User: How can a nanobody grip a surface where nonpolar side chains lie among charged ones that are costly to strip of water? The target is an antibiotic biosynthesis monooxygenase from Actinomycetes, possibly one domain of it.

Target: MALIRTTRFTADPAEADTVLERRRQLLEALRAAFAGPTETRLIRVDERTWVDMWRWDSHETLRAALDGAPRLSEATAAFAVARDVSAEQGDVVDEDVWAG

Starting nanobody: EVQLLESGGGLVQPGGSLRLSCAASGFSVSDYNVSWVRQAPGKGPEWVSGISGDNGATYYARSVKGRFTISRDNSKNTLYLQMNSLRAEDTAVYYCARLDLSSDSPNSSGGFAYRGQGTLVTVSS

A model of the two together, with the target as the first chain:
Amino acid sequence: MALIRTTRFTADPAEADTVLERRRQLLEALRAAFAGPTETRLIRVDERTWVDMWRWDSHETLRAALDGAPRLSEATAAFAVARDVSAEQGDVVDEDVWAG
Amino acid sequence: EVQLLESGGGLVQPGGSLRLSCAASGFSVSDYNVSWVRQAPGKGPEWVSGISGDNGATYYARSVKGRFTISRDNSKNTLYLQMNSLRAEDTAVYYCARLDLSSDSPNSSGGFAYRGQGTLVTVSS
């Protein structure tokens, strides 16, 4: 069953470009080593507050990534610019994509 | 069982130095990315410095770069933080942490797990 892990954090506005760049590097490293995330959305709620939603095809693929990612320097680098980080996750029980 | 035990904190004057230690057990500090994280009164956790398990690279928050040095001794399975030129804003409880993204962690403050009580650093005249 697919699921979304959502991470909320704050960052210094001066570090916004660093947040984006380190996120891109982490996504590349994760997708090279694991089977996902399959889709992500990064939301900027205000100058300091970000919400990042990552979709995974299964609990197994997310667990593998959560267990392995702490060994990646890209993961440490990405989380290093964030403060007040919290995460939650839930199963995708309905979704709709408007393709036209 | 993974454990991280911090020590070396204390009261120090501005401009002073301290060296923090983190004794690790249940894993090798050379196999994982391990970091120092601090929490000042009334604030959320702030990542301070990290050392990569895969290549030994060191990383620093901008607020401490040039003043703090992270290191490890693999034979003692111990992580260190040398803190120089300390300032009042460095006052915090310091934890060593391994990045832990499990939703089941009771100390999962958004990816940095804390395994001990931490060590208090107070910088005051």

Advisor: It generally has to cover the nonpolar groups while giving buried polar ones a partner. Every structure and binding outcome here is a computer prediction, not a measurement. The starting nanobody, which has no reliable placement on the target, is our reference until a design surpasses it. Numbering is sequential along each chain rather than by an antibody scheme.

User: What comes of changing aspartate 100 to methionine and phenylalanine 112 to tyrosine, both in the binder's CDR3 loop?

Advisor: The pair is predicted to impair binding. It removes a charge and adds a hydroxyl, but neither version docks reliably, so contacts cannot explain the result.

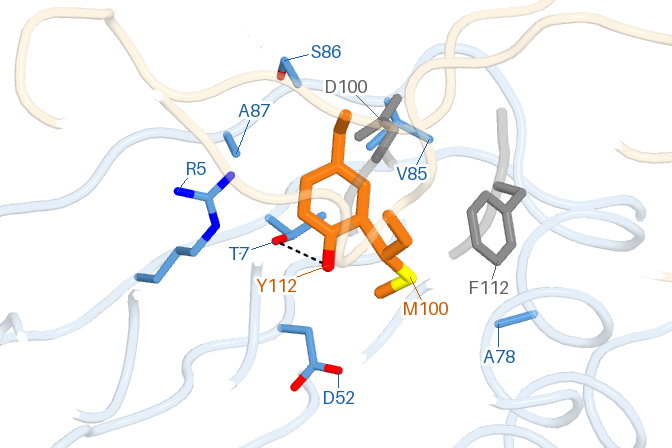
Methionine 100 and tyrosine 112 near target Arg5, Val85 and Ala87, with old side chains gray, new ones orange and target residues blue. In every panel, a dashed line is a polar contact in that particular model; the description keeps to bonds found in a majority of the models.

User: And valine 29 to isoleucine in CDR1, with aspartate 54 to asparagine in CDR2?

Advisor: Predicted binding stays about the same. These conservative changes leave the placement uncertain, and the starting sequence remains the reference.

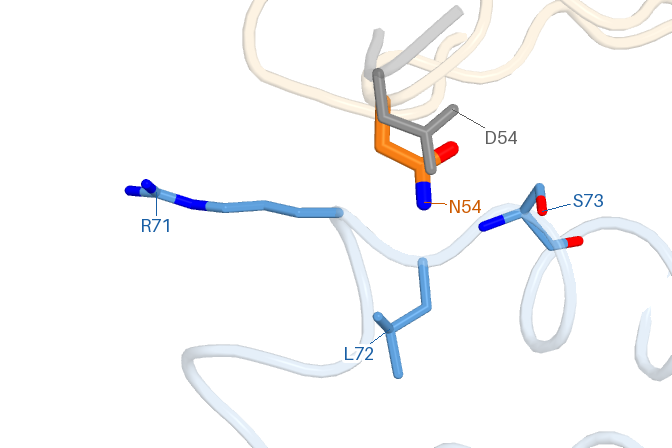
Aspartate 54 to asparagine, beside target Arg71, Leu72 and Ser73.

User: What about asparagine 33 to alanine in CDR1 and glycine 111 to proline in CDR3?

Advisor: The modelled interaction gets much stronger, and this becomes the reference. A defined binding mode appears: Ala33 makes a backbone-to-backbone hydrogen bond with target Pro70 and rests against target Thr76, while Pro111 meets target Phe79 and Val85. A small methyl may let the backbones approach, and proline may stiffen the loop, though this design alone cannot divide the credit.

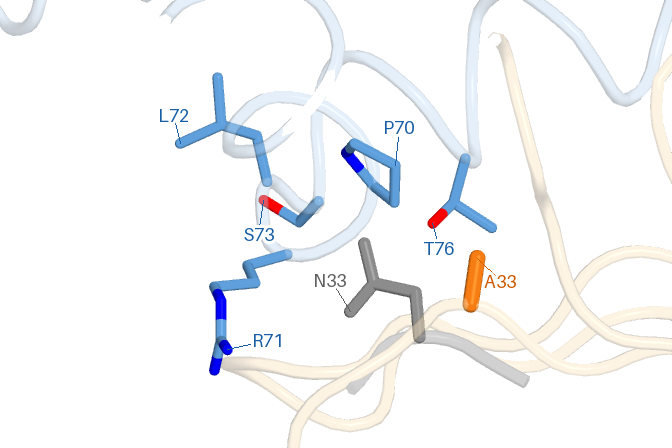
Asparagine 33 to alanine, near target Pro70, Arg71 and Thr76.

User: Suppose we then change alanine 33 to tryptophan and proline 111 to phenylalanine?

Advisor: That is expected to hurt badly. The compact residues fit against target Pro70, Thr76, Phe79 and Val85, whereas the aromatic version has no dependable placement. Probably at least one ring is too large for the space.

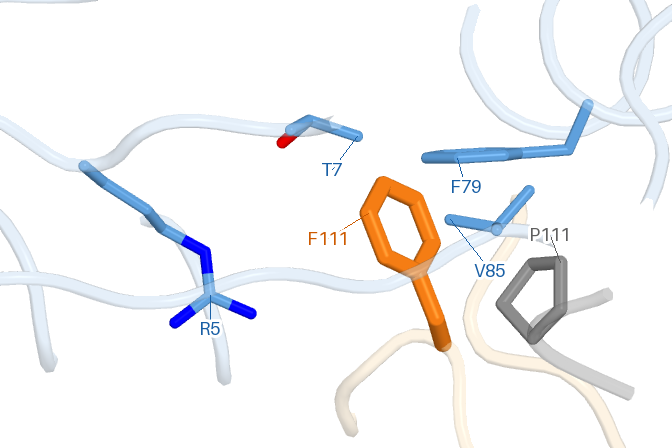
Proline 111 to phenylalanine, overlaid near target Phe79 and Val85.

User: How about aspartate 31 to phenylalanine in CDR1 and serine 102 to phenylalanine in CDR3?

Advisor: The modelled interaction gets far weaker. Asp31 has a salt bridge to target Arg71 in the reference, and Ser102 only grazes target Leu66 and Asp67. With both phenylalanines the docking becomes uncertain, perhaps through the lost charge pair, the added bulk, or both.

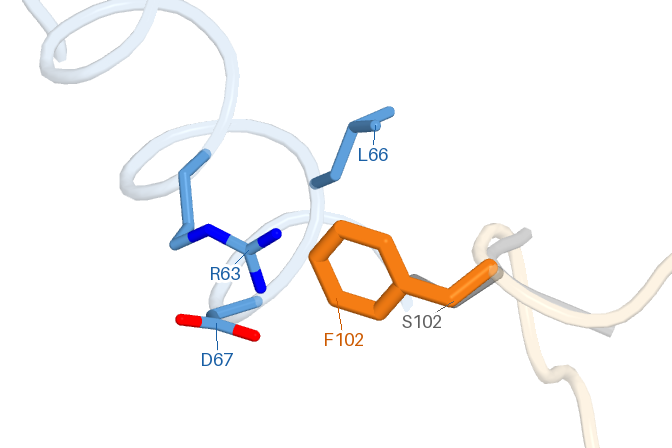
Serine 102 to phenylalanine, beside target Arg63, Leu66 and Asp67.

User: Within CDR2, what do serine 52 to threonine and tyrosine 59 to arginine do?

Advisor: They are predicted to impair binding severely. Ser52 normally sits against target Ser73 and Thr76, and Tyr59 lies across target Arg22, Thr76, Ala77 and Ala80. No clear binding mode survives. Arginine may be repelled by target Arg22, and threonine's extra methyl could crowd the helix.

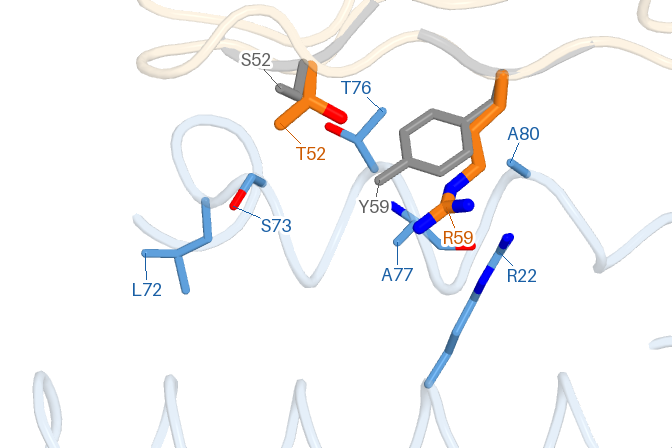
Threonine 52 and arginine 59, overlaid near target Arg22, Ser73, Thr76 and Ala77.

User: What of tyrosine 32 to tryptophan in CDR1, with leucine 101 to aspartate in CDR3?

Advisor: This is expected to hurt greatly. In the reference, Tyr32 contacts target Pro70 and hydrogen-bonds to target Arg71, while Leu101 covers target Leu66, Pro70 and Phe79. The new design cannot be placed reliably. Burying a carboxylate on that nonpolar patch is a likely cost, although the larger ring may contribute.

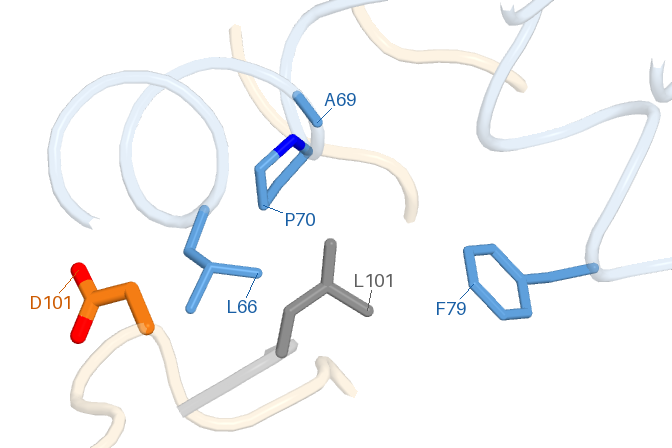
Leucine 101 to aspartate, overlaid near target Leu66, Pro70 and Phe79.

User: And aspartate 31 to tyrosine, with isoleucine 51 to threonine in CDR2?

Advisor: The modelled interaction becomes much weaker. Tyr31 leans on target Arg71 and hydrogen-bonds to it, but the salt bridge is gone. Position 51 just brushes target Thr76 either way. Binder Tyr32, Ala33 and Trp47 also lose packing, suggesting a disturbance that spreads beyond the changed residues.

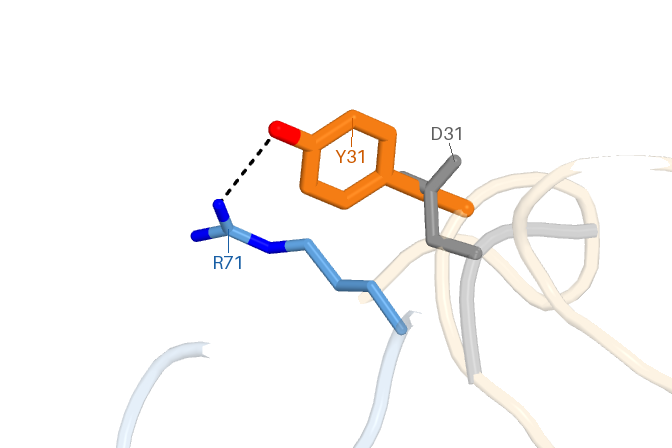
Aspartate 31 to tyrosine, beside target Arg71.

User: What happens with aspartate 54 to asparagine and proline 111 to glycine?

Advisor: Predicted binding is essentially unchanged, so the reference stays. Binder positions 54 and 55 lose hydrogen bonds to target Ser73, possibly offset by removing a negative charge near target Glu74. Gly111 gives up proline's packing and merely skims target Val85. Since proline seems dispensable here, Ala33 probably accounts for most of the earlier gain.

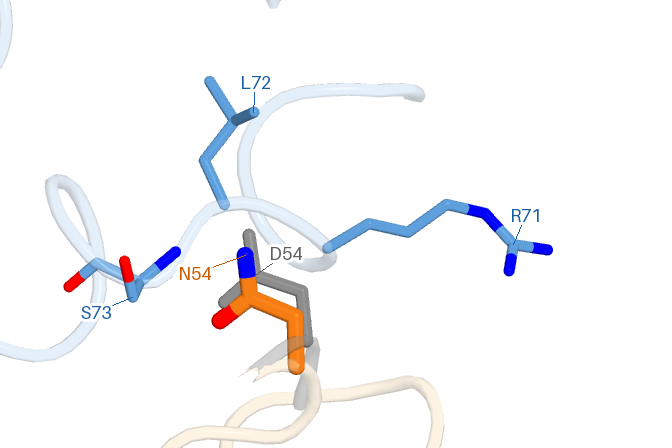
Aspartate 54 to asparagine, near target Arg71, Leu72 and Ser73.

User: In CDR3, how do aspartate 104 to threonine and asparagine 107 to serine fare?

Advisor: They are predicted to improve binding, and both enter the reference. Neither old residue holds a steady contact. Now Thr104 rests on target Ala87 and hydrogen-bonds to it backbone to backbone, while Ser107 makes such bonds with target Asp84 and Val85, and binder Ser108 with target Asp84. Because these are main-chain bonds, the new side chains may act by letting the loop lie along the target's strand.

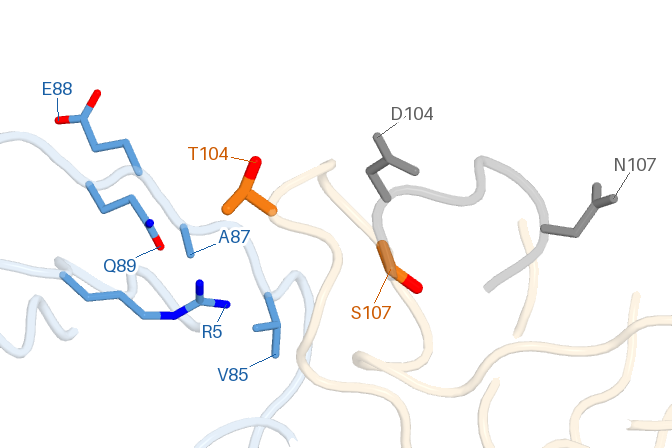
Threonine 104 and serine 107, overlaid with the old residues near target Val85, Ala87 and Glu88.

User: What about valine 34 to threonine in CDR1 and threonine 104 to leucine?

Advisor: The modelled interaction gets stronger, making this the reference. Leu104 packs against target Val85 as well as Ala87, and binder Ser105 takes over the backbone bond to the latter. Binder Ser102 gains a hydrogen bond to target Asp67, though some other loop contacts lapse. Leucine's larger nonpolar surface plausibly helps. Position 34 has no lasting target contact in either form, but could matter indirectly.

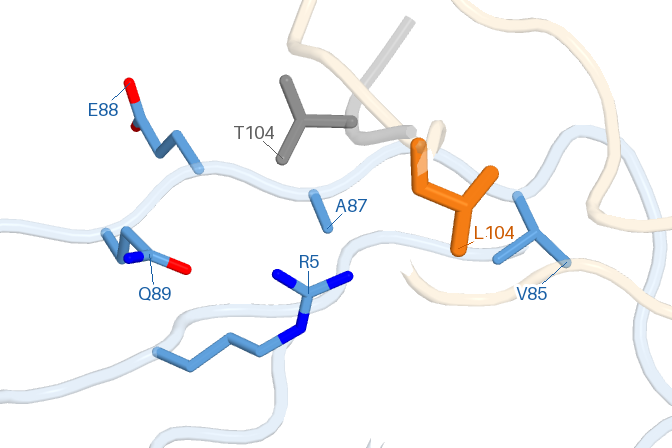
Threonine 104 to leucine, near target Val85, Ala87 and Glu88.

User: And tyrosine 59 to arginine, with glycine 110 to alanine in CDR3?

Advisor: Together they are expected to hurt a great deal. Of tyrosine's broad packing, Arg59 keeps only target Ala77, and it brings a positive charge close to target Arg22. Ala110 loses glycine's backbone bond to target Val85, perhaps because the loop needs glycine's flexibility. Both designs containing Arg59 fare poorly, but neither isolates it.

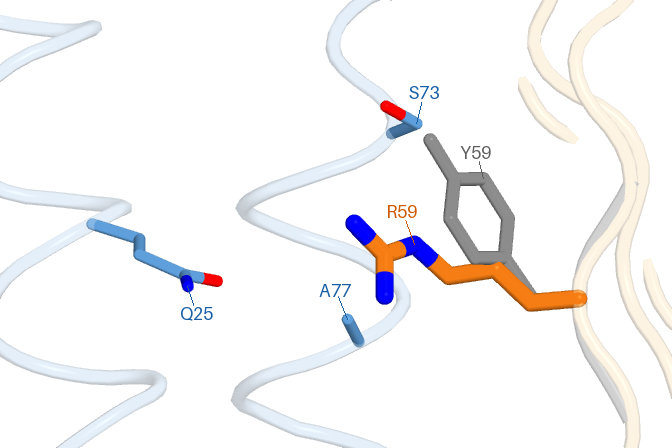
Tyrosine 59 to arginine, overlaid near target Gln25, Ser73 and Ala77.

User: What follows from aspartate 31 to glutamate, plus serine 109 to phenylalanine in CDR3?

Advisor: The modelled interaction weakens sharply. Glu31 preserves the salt bridge to target Arg71, while Phe109 finds no steady partner where serine lightly touches target Asp84 and Val85. The binder shifts, losing packing on target Thr76 and Arg83. The bulky ring is a plausible cause, though glutamate's extra length could also displace the binder.

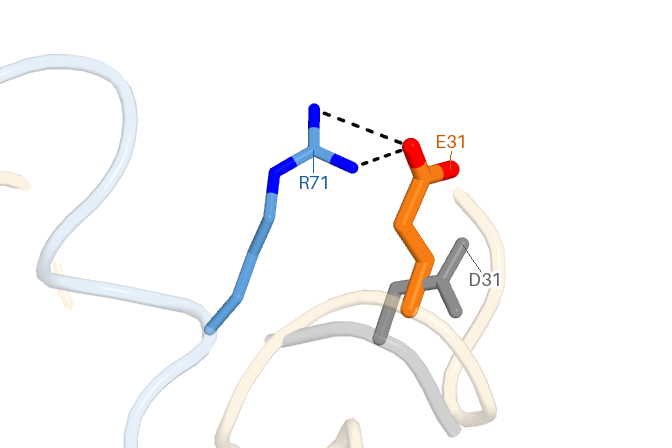
Aspartate 31 to glutamate, beside target Arg71.

User: How about serine 109 to aspartate with proline 111 to glycine?

Advisor: These are predicted to impair binding heavily. Asp109 only grazes target Arg83, and Gly111 loses the packing on target Phe79 and Val85. The salt bridge from binder Arg62 to target Glu15 also disappears. The earlier tolerance of glycine points toward Asp109, perhaps repelled by target Asp84, but proline may matter more in this altered loop.

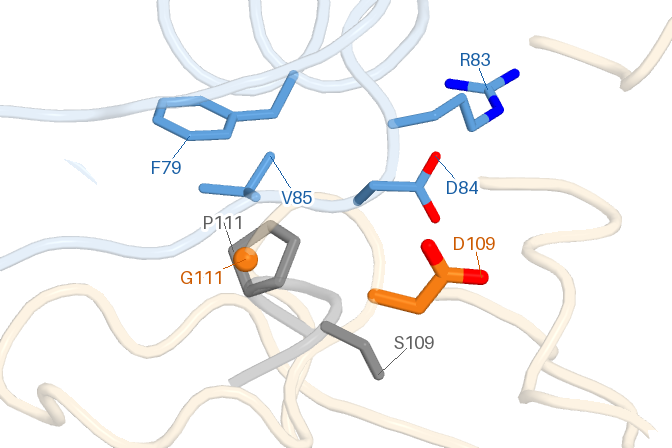
Aspartate 109 and glycine 111, near target Phe79, Arg83, Asp84 and Val85.

User: What if aspartate 54 to asparagine accompanies leucine 101 to aspartate?

Advisor: The modelled interaction gets far weaker. The reference has Asp54 bonded to target Ser73 and Leu101 on the nonpolar patch, whereas this design has no trustworthy placement. Asn54 appears in two designs with little effect, so the charge facing target Leu66, Pro70 and Phe79 is the likelier cause.

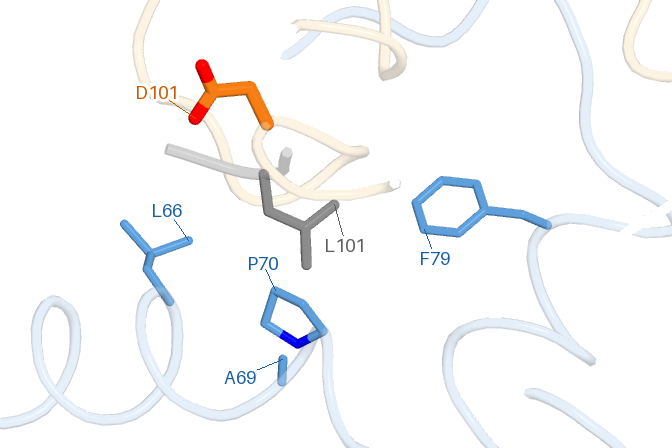
Leucine 101 to aspartate, beside target Leu66, Ala69, Pro70 and Phe79.

User: And aspartate 31 to tyrosine with serine 102 to glycine?

Advisor: That pair is expected to hurt. Tyr31 lies against target Arg71 without pairing its charge, and Gly102 loses the hydrogen bond to target Asp67. New contacts from binder Asp54 to target Arg71 and Leu72 apparently do not compensate.

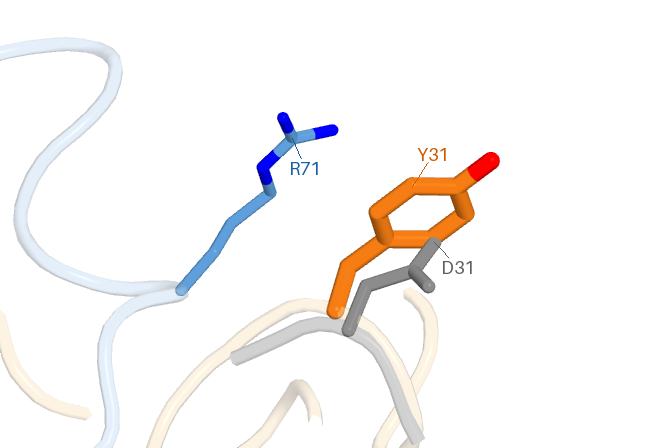
Aspartate 31 to tyrosine, next to target Arg71.

User: Which design comes out best overall?

Advisor: The one combining asparagine 33 to alanine, valine 34 to threonine, aspartate 104 to leucine, asparagine 107 to serine and glycine 111 to proline. It is predicted to bind far better than the start, with a confidently modelled interface.

Final nanobody: EVQLLESGGGLVQPGGSLRLSCAASGFSVSDYATSWVRQAPGKGPEWVSGISGDNGATYYARSVKGRFTISRDNSKNTLYLQMNSLRAEDTAVYYCARLDLSSLSPSSSGPFAYRGQGTLVTVSS

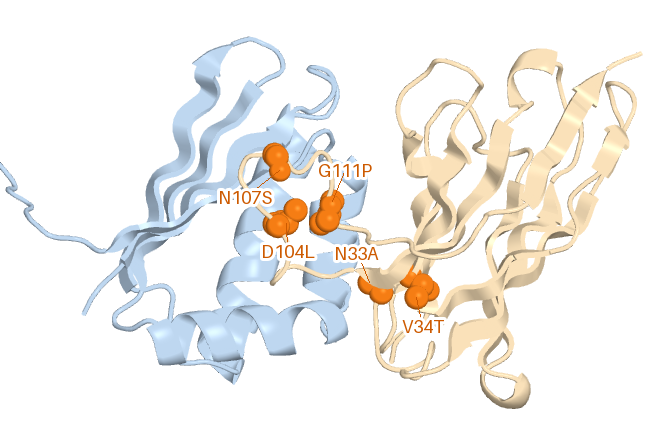
The whole final complex, with the target pale blue, the binder pale orange and side chains that differ from the start as orange spheres.

User: So what does this target want from a binder?

Advisor: The predictions favor nonpolar cover for its helices: binder Leu99 and Leu101 over target Pro70 and Phe79, a small alanine at binder position 33, and binder Tyr59 across target Thr76, Ala77 and Ala80. Around these, they favor polar partners, with binder Asp31 and Tyr32 meeting target Arg71, binder Ser102 meeting target Asp67, and the binder's framework Arg62 pairing with target Asp12 and Glu15. Along target Val85 and Ala87, they favor a CDR3 that offers backbone bonds from Ser105 and Gly110 and packing from Leu104 and Pro111.

Because the changes come in pairs, individual warnings are inferences. Still, the predictions argue against aspartate at binder positions 101 or 109, arginine at 59, an aromatic in place of Asp31, and bulky rings where the compact residues 33, 102, 109 and 111 sit.